# An antibody Fv against a DUF1858 protein

The surface that the binder covers is a patch of loop and helix, rich in methionine and cysteine, on a DUF1858 domain-containing protein from a Candidatus Woesearchaeota archaeon. Every structure and binding outcome here is computed rather than measured.

Target sequence: MENEPKIKANKGMSFFELIEKFPQSTEILQNNGLHCMGCMMAKVESVEQGCKMHGMDDAQIDKMIEEINGEVPNKKTDN

Starting Fv: VH: EVQLLESGGDLIQPGGSLRLSCAASGVTVSDYYMSWVRQAPGKGLEWVSIILVSGTIFYADSVKGRFTISRDNSKNTLYLQMHSLRAEDTAVYYCARNTFFPGMDVWGKGTTVTVSS VL: DIVMTQSPSFLSASVGDRVTITCRASQGIISALAWYQQKPGKAPKLLIQAASTLQSGVPSRFSGSGSGTEFTLTISSLQPEDFATYYCQQSFDTPFTFGQGTKVEIK

Folding the sequences together gives this model.
């Protein structure tokens, strides 16, 4: 039970910060094809910027972030 | 289709300055990491510089303090400003678009810089 | 700087041969490695990134493997158009260094 508002994952975080604070994000990132990023790049680039470079639109990015935060059931749209 | 076209290569004396341009079409340069890579005659590839989407910049040690990478988003153009040129800077200079990983998946045709007395 | 060492520096092979080029990093780079092909007078072409991910439009006879410090590029059946110089490049940390290249000559 949380005693104060938790910091949620957001697309402005670096990939390094996201993985460090939200370890569950590793599998979700891999499922979106966002694996094996150089160490330096992971520390300086935001999730939003990297995802856009990977060809994801805003809706796809937002959905991924919602999944990391537990706001969308995992695999509910396993088309 | 994505295309990159370099220009501005020339014959120049040691100590001179030169600005290379890379005009992009089919891609917005500010949406991607962009790199400069050079290749001296008969030699291998040497990475020179990268500019990230964030605007963060890295340089090879051999060019730090002499070269400046930049971009002009209104012209969709990447630049390499070179100062204090040396004979060892003689090369074909390529601009390239980096992927997320960040391999370079689109390359220009190159522009030739010759630094000679 | 992370030093990338390719072997061999030169090779000569016949059409249909299986060709393997090795790239070694001076420190661990996980899988942050790309392979490029360059033909004379032309810009390099990306073949493989992330050690093993084949780029769109690259023939399936090309494959990459490895992690950590040792990586290989394999051409399963060499074709005449594969005459070129091949470079590896690490993308783990700046400067993003290239190997010295491997020139492949077709007999």
């Amino acid at each position: 039970m949380e005693n104060e508002p938790k910091i949620k994952a957001n697309k402005g975080m670096s990939f390094f910060e996201l993985i460090e604070k939200f370890p569950q994000s590793t599998e979700i990132l891999q499922n979106n094809g966002l694996h094996c990023m150089g160490c330096m790049m992971a520390k300086v680039e935001s999730v939003e910027q990297g995802c856009k470079m990977h060809g994801m639109d805003d809706a796809q990015i937002d959905k991924m972030i919602e999944e990391i935060n537990g706001e969308v059931p995992n695999k509910k749209t396993d088309n | 289709e994505v295309q990159l076209l370099e220009s501005g290569g020339d014959l120049i004396q040691p100590g001179g300055s030169l600005r290379l341009s890379c005009a992009a079409s089919g891609v917005t340069v500010s949406d991607y990491y962009m790199s400069w890579v050079r290749q001296a005659p008969g030699k291998g590839l040497e990475w020179v510089s990268i500019i990230l989407v964030s605007g963060t910049i890295f340089y090879a040690d051999s060019v730090k303090g002499r070269f400046t990478i930049s971009r002009d988003n209104s012209k969709n153009t990447l630049y390499l400003q070179m100062h204090s040129l040396r004979a060892e800077d003689t090369a074909v200079y390529y601009c390239a678009r980096n992927t997320f990983f960040p391999g370079m998946d689109v390359w220009g045709k190159g522009t030739t810089v010759t630094v000679s007395s | 700087d992370i030093v990338m060492t390719q072997s061999p520096s030169f090779l000569s092979a016949s059409v249909g041969d299986r060709v393997t080029i090795t790239c070694r990093a001076s420190q661990g780079i996980i899988s942050a490695l790309a392979w490029y092909q360059q033909k004379p007078g032309k810009a390099p072409k990306l073949l493989i990134q992330a050690a093993s991910t084949l780029q769109s439009g690259v023939p399936s006879r090309f494959s990459g493997s490895g992690s950590g410090t040792e990586f290989t590029l394999t051409i399963s059946s060499l074709q005449p158009e594969d005459f070129a110089t091949y470079y590896c490049q690490q993308s783990f940390d700046t400067p993003f260094t290239f190997g010295q290249g491997t020139k492949v000559e077709i007999k």

Binder residues are marked VH or VL and numbered sequentially along each chain; unmarked residues are the target's. Each variant is compared with the parent sequence, the best design up to that point.

## Variant 1

VH Phe101, in CDR-H3, rests against Cys36 and His54. Is predicted binding enhanced by mutating VH Phe101 to Pro?

Result: No, essentially unaltered, so the parent stays. The proline meets Leu34 and His35 instead. The VH Phe100 backbone gains a hydrogen bond to His54, while VL Phe92 loses one to Cys39. Gains and losses may cancel.

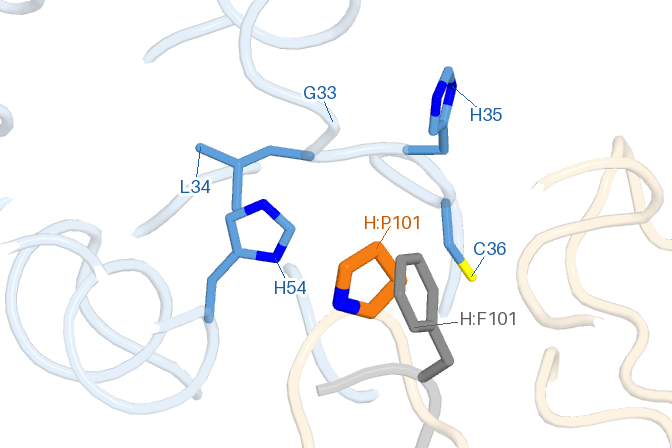
VH Phe101 to Pro near Leu34, His35, Cys36 and His54, with the old side chain gray, the new one orange and target residues blue. These views use one predicted model apiece and draw its polar contacts as dashes; a bond that most other predictions lack is treated as absent in the text.

## Variant 2

VH Tyr33 (CDR-H1) touches Met41 and Met53 and hydrogen-bonds to Glu45. VH Phe101 contacts Cys36 and His54, and VL Phe92 (CDR-L3) makes backbone hydrogen bonds with Cys39 and Met40. Would VH Tyr33 to Trp, VH Phe101 to Pro and VL Phe92 to Tyr together tighten or loosen the grip?

Result: Tighten it, by prediction, and all three are carried forward. VH Trp33 keeps the old partners, VH Pro101 meets Leu34 and His35, and VL Tyr92 lies along Gly38 and Cys39, retaining the Met40 bond. A broader ring may suit the methionines, but no single mutation can be credited, and the proline alone was neutral.

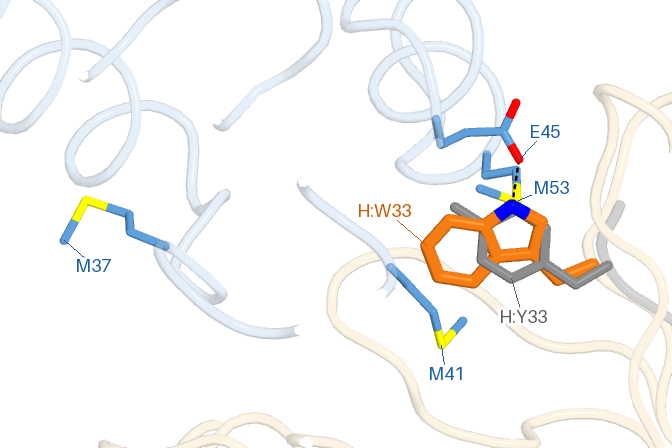
VH Tyr33 to Trp, with Met37, Met41, Glu45 and Met53.

## Variant 3

VL Tyr92 covers Gly38 and Cys39 and shares a backbone hydrogen bond with Met40. Does VL Tyr92 to Asn represent an improvement in binding?

Result: Yes, a predicted improvement, and this becomes the parent. The asparagine hydrogen-bonds to the Gly38 backbone, while VH Pro101 gains contact with Cys36 and VH Pro102 with Cys39. Glycine leaves its backbone accessible, which plausibly suits a short polar group better than a ring.

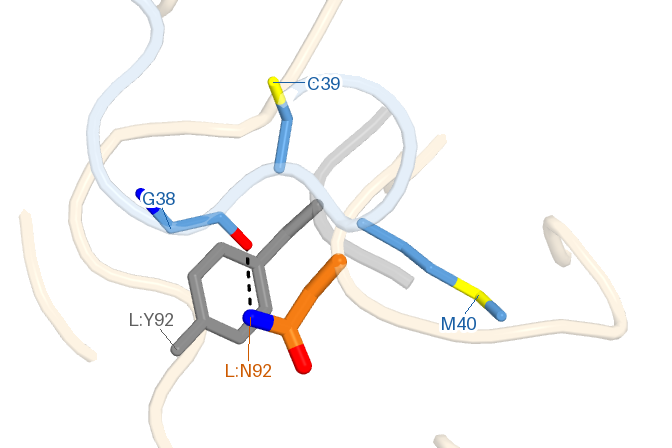
VL Tyr92 to Asn, with Gly38, Cys39 and Met40.

## Variant 4

VH Val53, in CDR-H2, leans on Gln49. Suppose VH Val53 to Arg is introduced: what happens to binding?

Result: Predicted binding increases, and the arginine is kept. It still touches Gln49 and adds a salt bridge to Glu45. The likely explanation is that a long, positive side chain can pair with an acid that valine cannot.

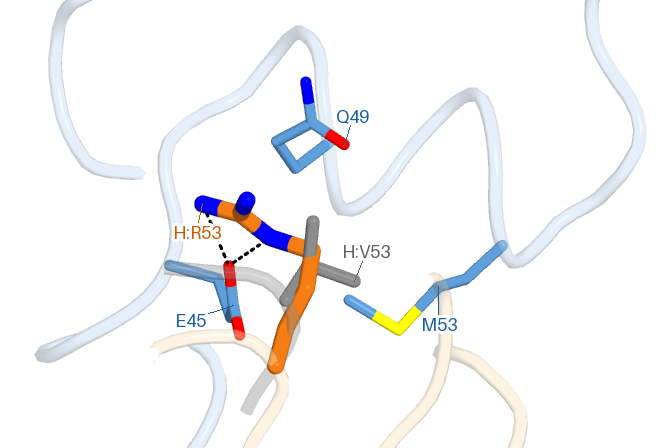
VH Val53 to Arg, with Glu45, Gln49 and Met53.

## Variant 5

VH Tyr32 (CDR-H1) sits against Met53, and VL Ala32 (CDR-L1) against Cys39. How does VH Tyr32 to His with VL Ala32 to Phe rate: helps, hurts or neutral?

Result: It hurts predicted binding badly, and both are dropped. The Fv has no reliable modelled placement, so new contacts cannot be read. Phenylalanine may crowd the Cys39 loop, or histidine may be a poorer partner for methionine.

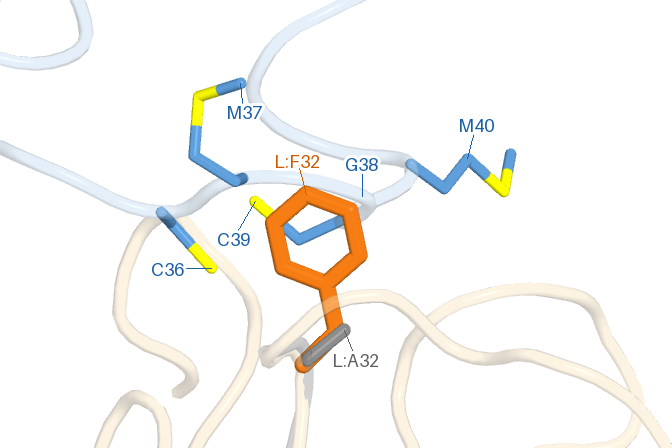
VL Ala32 to Phe, laid onto the parent's pose, with Cys36 through Met40.

## Variant 6

VL Phe96, in CDR-L3, contacts Met40. Is binding enhanced by VL Phe96 to Asn?

Result: No, it is greatly diminished in the prediction, and the parent stands. The asparagine finds no lasting partner, and the hydrogen bonds from VL Asn92 to Gly38 and from the VL Ser31 backbone to Met37 disappear. The ring probably both covers Met40 and supports the neighbouring loops.

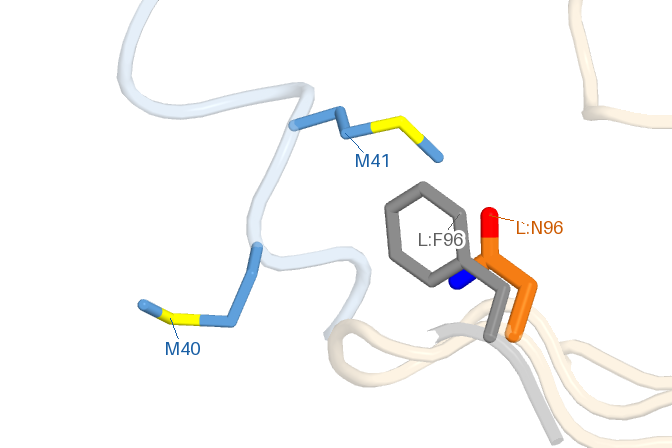
VL Phe96 to Asn, with Met40 and Met41.

## Variant 7

In CDR-L1, VL Ser31 hydrogen-bonds to the Met37 backbone through both its own backbone and its side chain, and VL Ala32 touches Cys39. Would VL Ser31 to Tyr with VL Ala32 to Val tighten or loosen the grip?

Result: Loosen it sharply, as modelled, so neither is kept. The valine reaches Cys36 and Cys39, but the tyrosine makes no consistent contact. Farther away, VH Arg53 loses its salt bridge and VH Trp33 leaves Met40 and Val44. Added bulk may shift the whole Fv, though either mutation could be responsible.

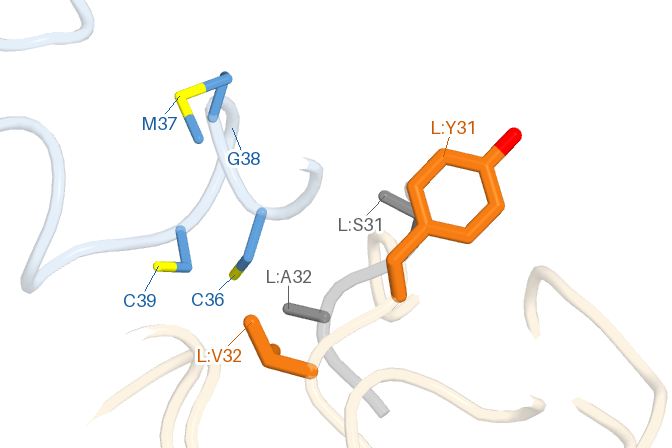
VL Ser31 to Tyr and VL Ala32 to Val, with Cys36 through Cys39.

## Variant 8

VL Ile30, in CDR-L1, lies against Met37 and Gly38. Is VL Ile30 to Val an improvement?

Result: No; predicted binding is neither better nor worse, and isoleucine stays. Valine touches the same residues, suggesting that the extra carbon of isoleucine contributes little.

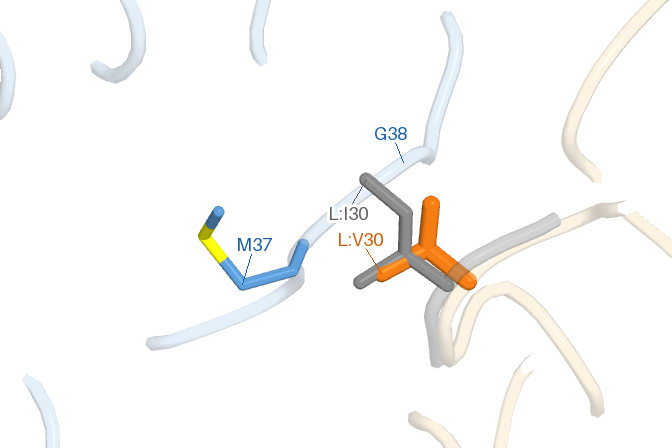
VL Ile30 to Val, with Met37 and Gly38.

## Variant 9

VH Phe100, in CDR-H3, nestles among Phe15, Leu34, Cys36, Met41, Ala42 and Gly50, and its backbone hydrogen-bonds to His54. If VH Phe100 to Ile is introduced, what happens to binding?

Result: Predicted binding decreases steeply, and the parent is retained. No dependable bound arrangement emerges. Isoleucine is hydrophobic too, but its shorter, branched shape probably cannot fill the space that a flat ring occupies.

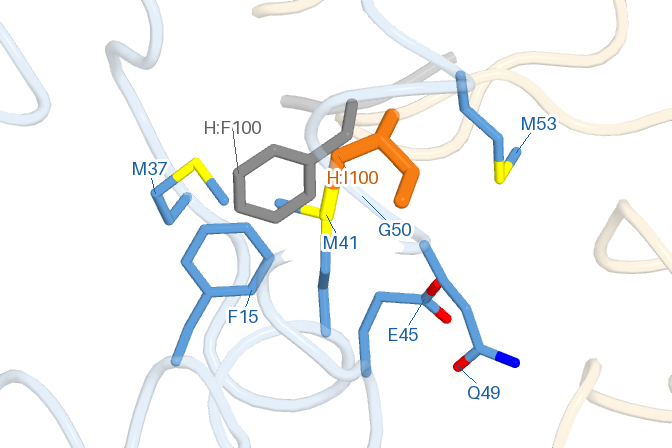
VH Phe100 to Ile, with Phe15, Met37, Met41, Gly50 and Met53.

## Variant 10

VH Asn98 (CDR-H3) only grazes Met41 and Met53, while VL Ser91 (CDR-L3) shares a backbone hydrogen bond with Met40. Does VH Asn98 to Leu with VL Ser91 to Trp help, hurt or make no difference?

Result: It helps, by prediction, and both enter the parent sequence. The tryptophan keeps the backbone bond, the leucine has no stable target contact, and VH Phe100 loses touch with Cys36. These contacts do not explain the gain, and neither mutation is tested alone.

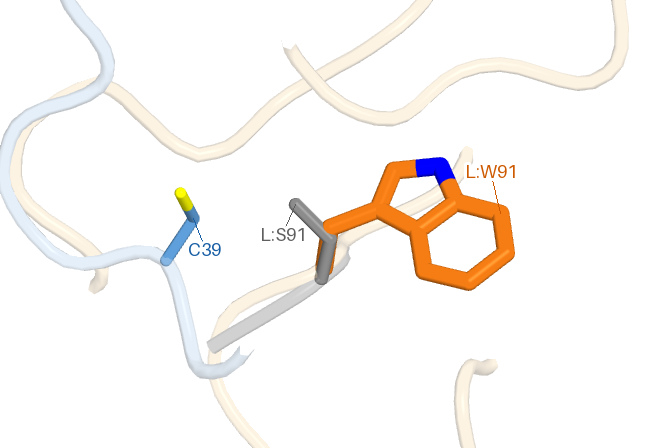
VL Ser91 to Trp, with Cys39.

## Variant 11

VH Trp33 spans Met40, Met41 and Val44 and hydrogen-bonds to Glu45. VH Thr99 (CDR-H3) hydrogen-bonds to the Met53 backbone, and VL Ala50 (CDR-L2) touches Cys36. Is binding enhanced by combining VH Trp33 to Met, VH Thr99 to Leu and VL Ala50 to Arg?

Result: No, predicted binding is much diminished, and all three are discarded. The Fv's position becomes uncertain. The VH mutations remove hydrogen-bonding groups and the arginine puts bulk and charge beside Cys36, any of which could contribute.

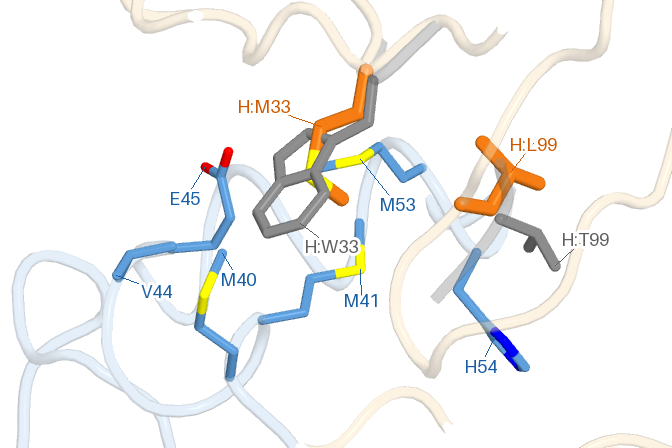
VH Trp33 to Met and VH Thr99 to Leu, laid onto the parent's pose, with Met40, Met41, Val44, Glu45 and Met53.

## Variant 12

VH Tyr32 rests on Met53. Would VH Tyr32 to Phe tighten or loosen the grip?

Result: Likely neither, according to the prediction, so tyrosine remains. Phenylalanine keeps the Met53 contact, implying that the hydroxyl is dispensable.

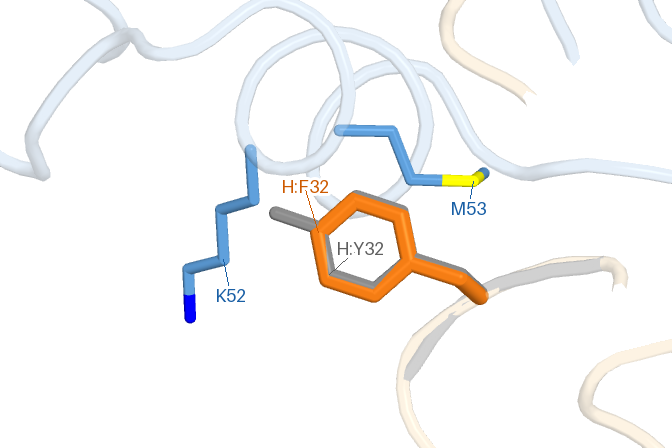
VH Tyr32 to Phe, with Lys52 and Met53.

## Variant 13

VH Phe100 is surrounded by Phe15, Leu34, Met41, Ala42 and Gly50, with its backbone bonded to His54. Does VH Phe100 to Ser represent an improvement?

Result: No, a large predicted regression, and the parent holds. The complex has no trustworthy modelled arrangement. Small, polar serine presumably leaves the hydrophobic pocket unfilled; together with the isoleucine result, this suggests that the ring's size and shape matter.

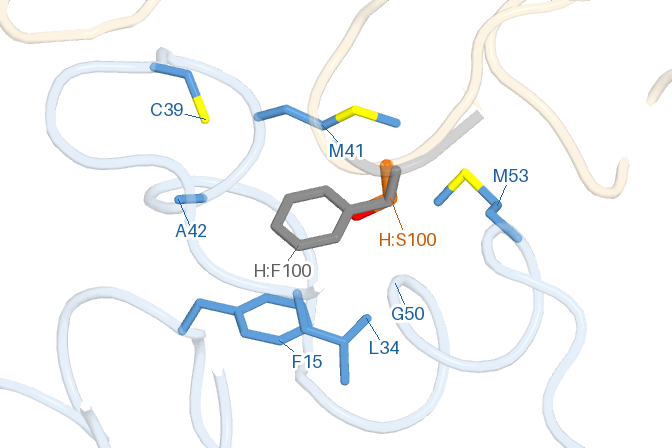
VH Phe100 to Ser, laid onto the parent's pose, with Phe15, Leu34, Met41, Ala42 and Gly50.

## Variant 14

VH Tyr32 still has Met53 as its partner. What happens to binding with VH Tyr32 to Trp?

Result: Predicted binding stays put, as does the parent. Tryptophan also meets Met53 and picks up nothing else, so this position seems to accept aromatic rings of different sizes.

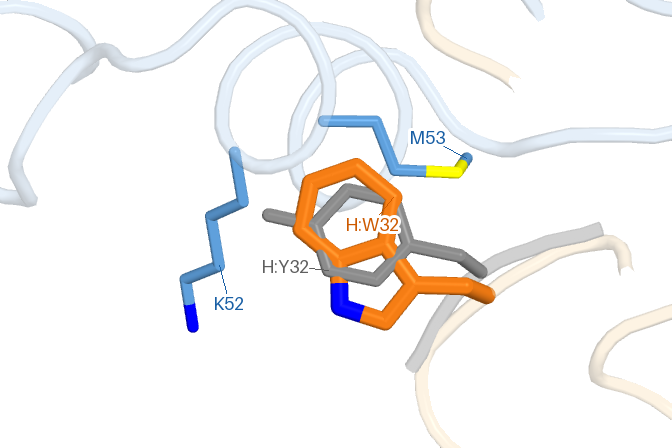
VH Tyr32 to Trp, with Lys52 and Met53.

## Variant 15

VH Arg53 touches Gln49 and forms a salt bridge with Glu45. How does VH Arg53 to Tyr rate: helps, hurts or neutral?

Result: It hurts predicted binding, so arginine stays. Tyrosine keeps Gln49 but loses Glu45, and a new bond from the VH Asp31 backbone to Gln49 apparently fails to compensate. Valine and tyrosine both trail arginine, which points to the charge pair.

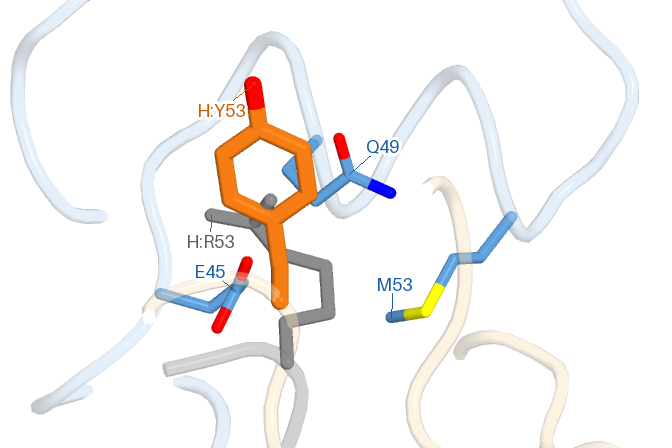
VH Arg53 to Tyr, with Glu45, Gln49 and Met53.

## The best design

Variant 10 is the overall best, with a confidently modelled interface and far better predicted binding than the start. Its changes are VH Tyr33 to Trp, VH Val53 to Arg, VH Asn98 to Leu, VH Phe101 to Pro, VL Ser91 to Trp and VL Phe92 to Asn.

Final Fv: VH: EVQLLESGGDLIQPGGSLRLSCAASGVTVSDYWMSWVRQAPGKGLEWVSIILRSGTIFYADSVKGRFTISRDNSKNTLYLQMHSLRAEDTAVYYCARLTFPPGMDVWGKGTTVTVSS VL: DIVMTQSPSFLSASVGDRVTITCRASQGIISALAWYQQKPGKAPKLLIQAASTLQSGVPSRFSGSGSGTEFTLTISSLQPEDFATYYCQQWNDTPFTFGQGTKVEIK

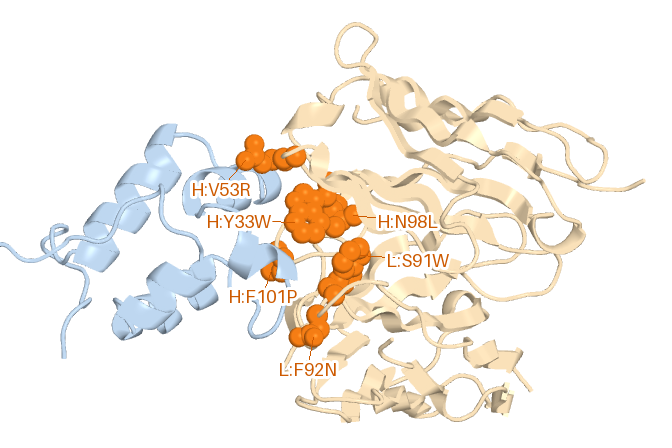
The whole final complex, with the target pale blue, the binder pale orange and side chains that differ from the start as orange spheres.

## What this target wants

The predictions favor aromatic rings against the target's hydrophobic residues: VH Phe100 in the pocket around Phe15, Leu34 and Met41, and VL Phe96 on Met40. VH Trp33 bridges the methionines and Glu45, although its contribution is never isolated. They also favor positive charge at VH position 53, opposite Glu45.

Along the loop from Cys36 to Cys39, they favor compact residues: VL Asn92 and VL Ser31 hydrogen-bond to the target's backbone, while VL Ala32 and VL Ala50 sit against the cysteines. There is more freedom at VH position 32 (Tyr, Phe or Trp) and VL position 30 (Ile or Val).

The predictions argue against giving up the rings of VH Phe100 or VL Phe96, or the Glu45 salt bridge. Enlarging VL Ser31, VL Ala32 or VL Ala50 also looks risky, though that evidence comes only from combined mutations.